# Changes to a nanobody against a TfoX domain protein

The target is a TfoX domain protein from Hyphomicrobiales: MDEDTIADLFSAFGPVRTRRMFGGRGLYADGLMFAIEVGGTLYLKADADHAALLESRGSVPFSYLAKGAVRTMTGFWSVPEAALDDGDDLAVLARRSLALARAAAAQKPVKKTAARPKKKTPRG

The starting nanobody, numbered sequentially along its chain: QVQLVESGGGLVQAGGSLRLSCAASGSISGILMMGWYRQAPGKQRELVAAILHHGMKHYADSVKGRFTISRGNAKNTVYLQMNSLSVEDTAVYYCAAFTLDPSYKSRDPNEADYWGQGTQVTVSS

Computed backbone of the complex, before any changes:
């Protein structure tokens, strides 16, 4: 999936940057990874509640074959097919994934500059 | 809930080619991986090729460069193009599908949730 296709898909969500990783690429908004792309398939960052919503719409977790076993990453779930054709639907799902990424980053040690973060959403 | 129907097996001369097809039907939205396995007489069933939901492909070393797994546009059909066949490729070929099992974090690749009935590939010298 090329950069222009990703930008078009997320046009209602906002600007997206990509970085190569893990045999694919990470999708970033506001400096936070909210999704991954592998082989032309998009997976959104999800907690248990977001994953349940995505599963109800036909999504599956990212999976891979390693050490003779089929494994899953339950923190990343595919974009439902209907959302790939509906930029507003995709934007709602992606904003929830970004909020989770923001909450997770707020839970990490942030004492690099001695500045006090003024963030309100510590969980994701 | 998922049915797998293979086609395309048969008799072929060494050096020849065959294309296997596997059509999945039923509750296919939950498929994480589809693959081709083979079992020769007196041998254990082995994974030949697999394609995951995101489209990444895996091959047994014995078939790399000769076999290609692919998926149809609707993602309910997988194909195995088999080129440069030799007598060692003679086996029953099975289509398999893995679906999400929330009770387990990892799955034995020989314990697919669904299997086709198998199609015979025979390579003559």
């Amino acid at each position: 999936m090329d950069e222009d296709t990703i930008a078009d898909l997320f046009s209602a969500f906002g600007p997206v940057r990509t970085r190569r990783m893990f045999g694919g690429r990470g999708l970033y908004a506001d400096g936070l990874m909210f999704a991954i792309e592998v082989g032309g398939t998009l997976y959104l960052k999800a907690d248990a509640d977001h994953a349940a919503l995505l599963e109800s719409r036909g999504s599956v977790p990212f999976s891979y074959l390693a050490k003779g076993a089929v494994r899953t990453m339950t923190g990343f779930w595919s974009v439902p097919e209907a959302a790939l054709d509906d930029g507003d639907d995709l934007a709602v799902l992606a904003r929830r994934s970004l909020a989770l990424a923001r909450a997770a980053a707020a839970q990490k040690p942030v004492k690099k500059t001695a500045a006090r973060p003024k963030k309100k959403t510590p969980r994701g | 809930q998922v049915q797998l129907v293979e086609s395309g097996g048969g008799l072929v001369q060494a050096g020849g080619s065959l294309r296997l097809s596997c059509a999945a039907s039923g509750s296919i939205s939950g498929i994480l991986m589809m693959g081709w396995y083979r079992q020769a007489p007196g041998k254990q069933r082995e994974l030949v090729a697999a394609i995951l939901h995101h489209g990444m492909k895996h091959y047994a070393d014995s078939v790399k460069g000769r076999f290609t797994i692919s998926r149809g546009n609707a993602k309910n059909t997988v194909y195995l193009q088999m080129n440069s066949l030799s007598v060692e490729d003679t086996a029953v070929y099975y289509c398999a599908a893995f679906t999400l099992d929330p009770s387990y974090k990892s799955r034995d690749p020989n314990e697919a949730d669904y299997w086709g009935q198998g199609t015979q590939v025979t390579v003559s010298s």

All structures and binding outcomes here are computed predictions, not measurements.

## Candidate 1: H54Q

Should H54Q, in the binder's CDR2 loop, go into an affinity-maturation round?

Result: It is optional; predicted binding is about the same. Like histidine, glutamine lies against target V38, Y43 and F62 and hydrogen-bonds to the backbone of target S63, so the ring itself seems dispensable. The starting design is kept.

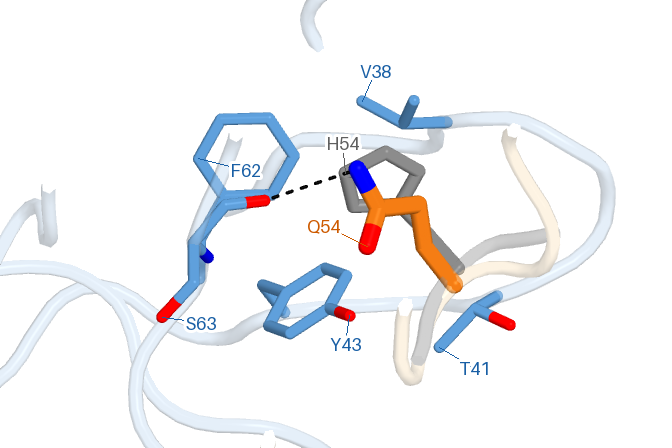
H54Q, with the old side chain in gray, the new one in orange, and target V38, T41, Y43, F62 and S63 in blue. The close-ups each come from a single predicted structure, whose polar contacts are dashed; the discussion ignores those that don't recur across predictions.

## Candidate 2: G30R

Does G30R, in CDR1, make the binder less effective?

Result: No, it is predicted to bind more effectively. Glycine only grazes target V60, whereas arginine reaches target E55 and forms a salt bridge. That pairing of opposite charges probably explains the gain, and G30R is carried forward.

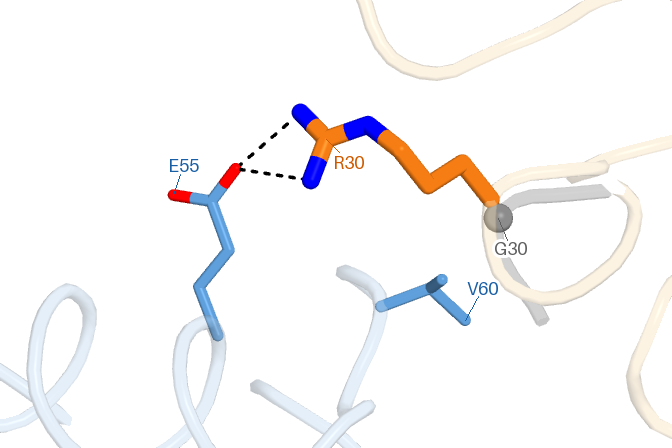
G30R beside target E55 and V60.

## Candidate 3: H53R

Does H53R, in CDR2, favour or disfavour binding?

Result: It strongly disfavours predicted binding. Histidine hydrogen-bonds to target Y43 and rests against both Y43 and V60; arginine keeps only V60. Elsewhere, binder L32 gains contact with target S63, while binder L100 loses target E55. The long, charged side chain seems a poor substitute for a compact polar ring, and H53 stays.

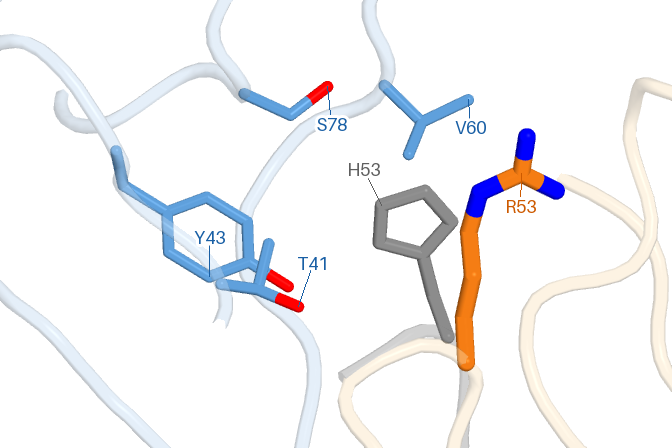
H53R with target T41, Y43, V60 and S78.

## Candidate 4: R30H

Does the CDR1 variant R30H show higher affinity than the best design so far?

Result: No, predicted affinity is diminished. Histidine touches target E55, G58 and V60 and hydrogen-bonds to the backbone of E55 and S59, but the salt bridge disappears. Histidine is mostly uncharged at neutral pH, which suggests that charge matters more here than added contact. R30 stays.

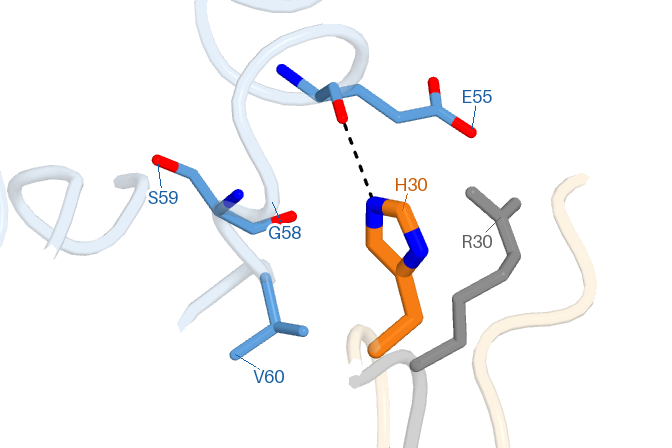
R30H with target E55, G58, S59 and V60.

## Candidate 5: H53A

Does binding rise after H53A in CDR2?

Result: No, it is predicted to fall sharply. Alanine's methyl group cannot hydrogen-bond to target Y43 and scarcely reaches target V60. Removing the ring apparently costs both a polar anchor and its surrounding packing, so the change is dropped.

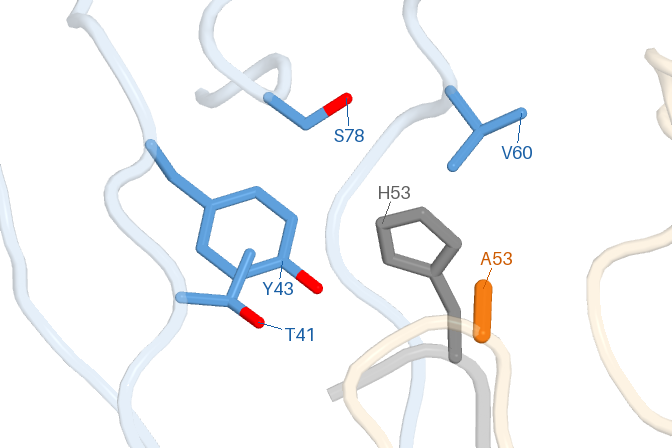
H53A near target T41, Y43, V60 and S78.

## Candidate 6: H53I

What effect does H53I, in CDR2, have on binding?

Result: An unfavourable one; modelled binding suffers. Isoleucine loses histidine's hold on target Y43 and V60 and finds no lasting contact of its own, while binder L100 parts from target E55. Hydrophobic bulk alone seems insufficient here, and histidine is kept.

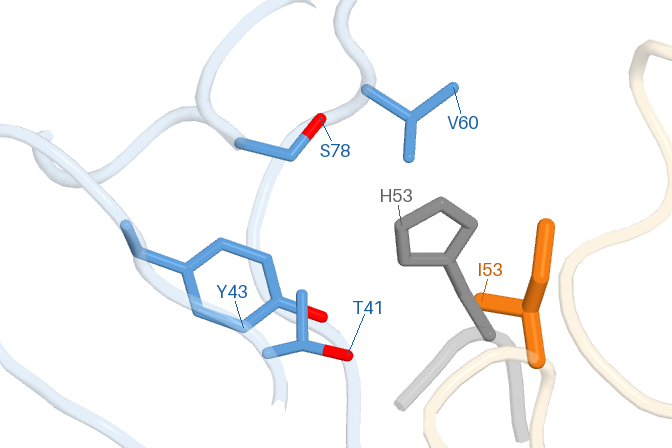
H53I alongside target T41, Y43, V60 and S78.

## Candidate 7: L32W

Does L32W, in CDR1, belong in an affinity-maturation round?

Result: No; it is expected to undermine binding severely. Leucine fits against target V60 and P61, a nonpolar patch suited to an aliphatic side chain. The tryptophan variant cannot be placed reliably on the target, so crowding by its large ring is only a possible explanation. L32 stays.

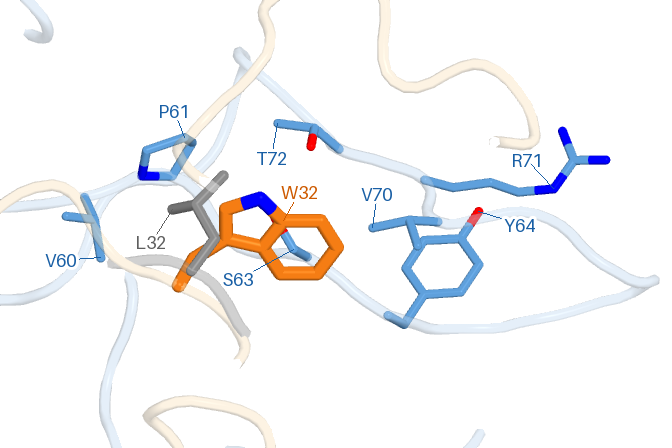
L32W laid onto the earlier design's pose, with target residues including V60, P61, S63 and V70.

## Candidate 8: S106E

Does S106E, in CDR3, render the binder less effective?

Result: No; it is predicted to be about equally effective. Serine brushes target A69, V70 and R71, while glutamate settles against A69 and forms a salt bridge with R71. The new contacts bring no clear benefit, perhaps because removing water from the charges offsets their attraction. The change is not adopted.

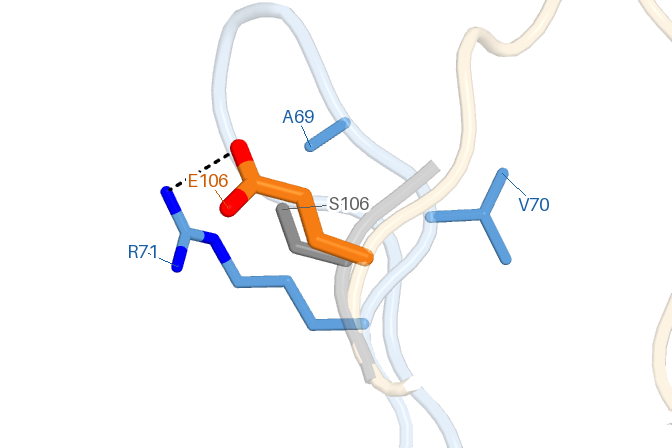
S106E with target A69, V70 and R71.

## Candidate 9: L52Y

Is binding favoured or disfavoured by L52Y in CDR2?

Result: It is heavily disfavoured in the prediction. Leucine nestles against target S63 and Y64, but with tyrosine no trustworthy bound arrangement emerges. The longer, rigid side chain may not fit, although there are no contacts to confirm this. L52 is retained.

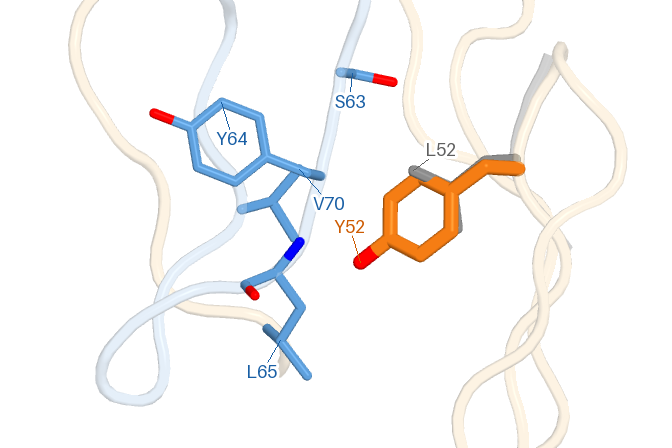
L52Y with target S63, Y64, L65 and V70.

## Candidate 10: H53S

Does H53S, in CDR2, enhance affinity over the best design so far?

Result: No, computed affinity is lower. Serine only skims target T41 and Y43, without histidine's hydrogen bond to Y43 or its contact with target V60. Its hydroxyl probably lacks the reach. Arginine, alanine and isoleucine also lose that bond, though the contacts do not explain why the penalties differ in size. H53 stays.

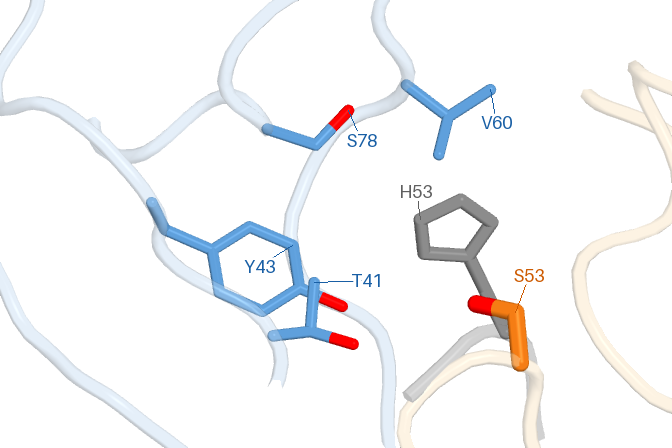
H53S beside target T41, Y43, V60 and S78.

## Candidate 11: R107L

Does binding increase with R107L in CDR3?

Result: No, predicted binding falls. The backbone of binder R107 hydrogen-bonds to that of target V70, whereas leucine makes no persistent contact. Binder L32 picks up target V70, but binder L100 and P109 lose target E55 and G68, respectively. Since leucine has the same backbone groups, the loss suggests a shift in the loop. R107 is kept.

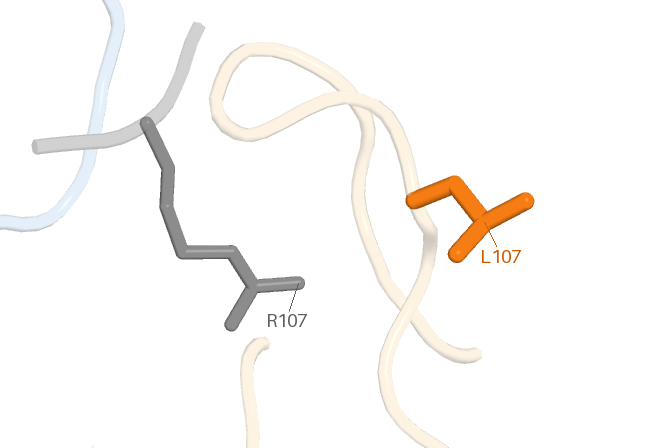
R107L, with the old binder laid onto the new pose and no target residue close enough to draw.

## Candidate 12: H54D

How does H54D, in CDR2, affect binding?

Result: Very unfavourably; modelled binding suffers greatly. Aspartate still touches target Y43 but gives up V38, T41, F62 and the hydrogen bond to the S63 backbone. Neighbouring binder H53 also loses its bond to target Y43. Because neutral glutamine is tolerated, aspartate's shorter reach or negative charge is the likely problem. H54 stays.

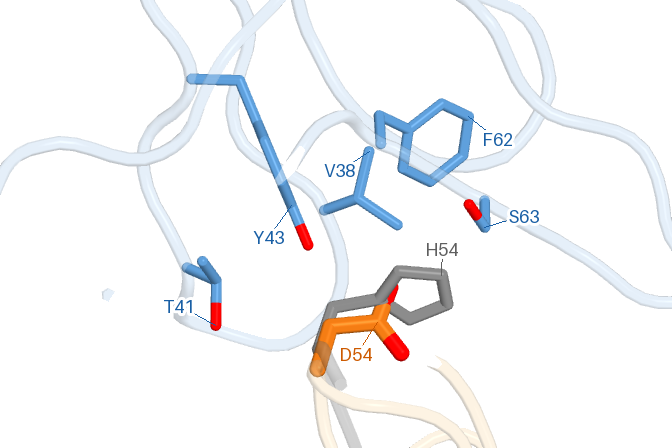
H54D among target V38, T41, Y43, F62 and S63.

## Candidate 13: L100V

Should an affinity-maturation round include L100V in CDR3?

Result: Yes; it is predicted to boost binding. Leucine contacts target E55, P61 and W77, while valine keeps P61 and trades the others for V60. The shorter, branched side chain may sit more neatly on this nonpolar patch. L100V joins G30R in the best design so far.

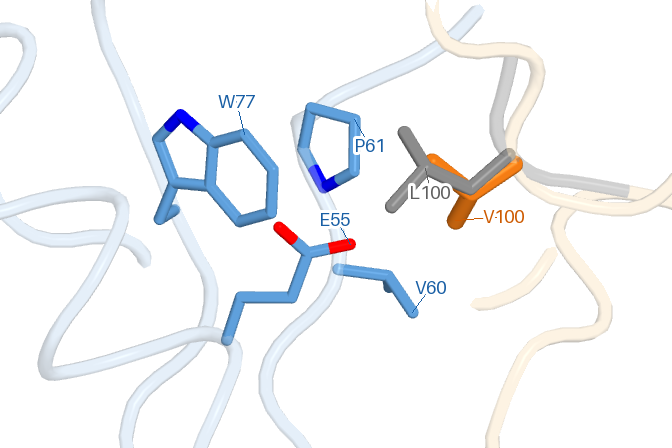
L100V with target E55, V60, P61 and W77.

## Candidate 14: K105L

Does K105L, in CDR3, leave the binder less effective?

Result: Yes, it is predicted to bind far less effectively. Lysine has only glancing contact with target V70, and leucine gains a backbone hydrogen bond with target T72. These contacts do not explain the loss; lysine's charge or its influence on loop shape may matter. K105 is retained.

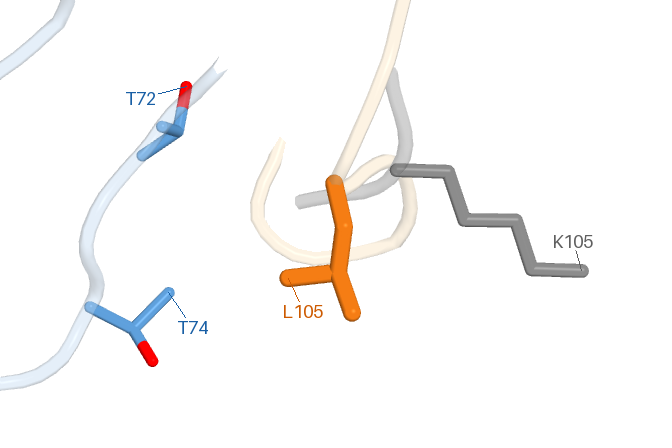
K105L near target T72 and T74.

## Candidate 15: L32Y

Does L32Y, in CDR1, work for or against binding?

Result: It works strongly against predicted binding. Leucine now sits against target V60, P61 and S63, while the tyrosine variant has no dependable placement. Together with the tryptophan result, this suggests too little room for a large aromatic ring. L32 stays.

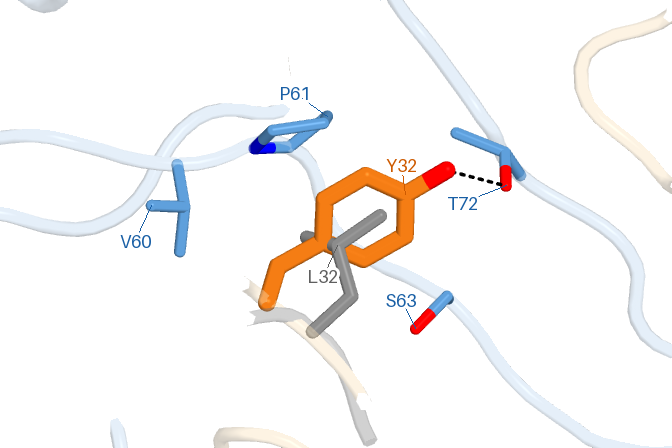
L32Y with target V60, P61, S63 and T72.

## Candidate 16: R107F

Does the CDR3 variant R107F surpass the best design so far in affinity?

Result: No, expected affinity is greatly diminished. Phenylalanine lies against target L65 and V70, but the backbone bond to V70 is gone. Binder M56 moves from target V38 to L65, and binder F98 and P109 lose target V70 and G68, respectively. As with leucine, a hydrophobic replacement appears to unseat the loop, so R107 stays.

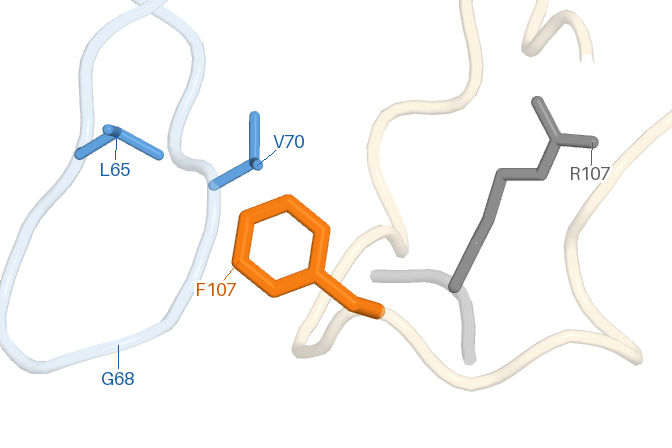
R107F, with the old binder laid onto the new pose, beside target L65, G68 and V70.

## Candidate 17: P109V

Does binding rise after P109V in CDR3?

Result: Yes, it is predicted to rise. Valine preserves proline's contacts with target L65 and G68 and adds a backbone hydrogen bond with G68. Proline lacks the amide hydrogen that valine can donate, which plausibly accounts for the gain. P109V is carried forward.

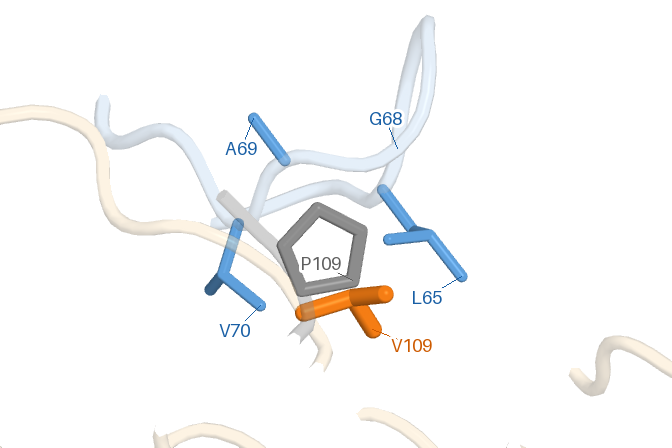
P109V with target L65, G68, A69 and V70.

## The final design

The best design overall combines G30R, L100V and P109V. It is predicted to bind far better than the starting nanobody, and its interface is modelled with confidence.

Final sequence: QVQLVESGGGLVQAGGSLRLSCAASGSISRILMMGWYRQAPGKQRELVAAILHHGMKHYADSVKGRFTISRGNAKNTVYLQMNSLSVEDTAVYYCAAFTVDPSYKSRDVNEADYWGQGTQVTVSS

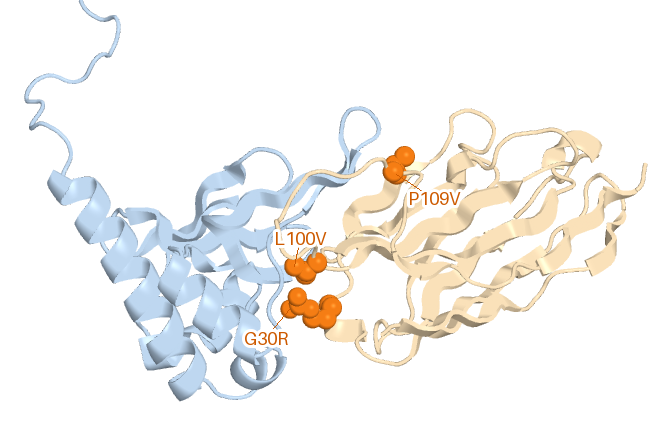
The whole final complex, with the target in pale blue, the binder in pale orange, and binder R30, V100 and V109 as orange spheres.

## What this target wants from a binder

The predictions favour modest aliphatic side chains at the packing sites: binder L32 and V100 against target V60 and P61, and binder L52 against target S63 and Y64. Binder M33 and F98 cover target V70, binder H58 meets target L65, and binder Y104 meets target T72, T74 and W77, but no candidate tests these binder positions.

Among polar contacts, the predictions favour arginine at binder position 30 for target E55, and histidine at binder position 53 for target Y43. Binder position 54 accepts histidine or glutamine, either of which reaches the backbone of target S63. In CDR3, backbone pairing appears valuable, with binder R107 bonded to target V70 and binder V109 to target G68.

On the binder, the predictions argue against large aromatics at 32 and 52, replacing H53, aspartate at 54, and hydrophobic substitutes for K105 or R107. They do not reward every added salt bridge or hydrogen bond, and they favour changes that leave the existing anchors in place.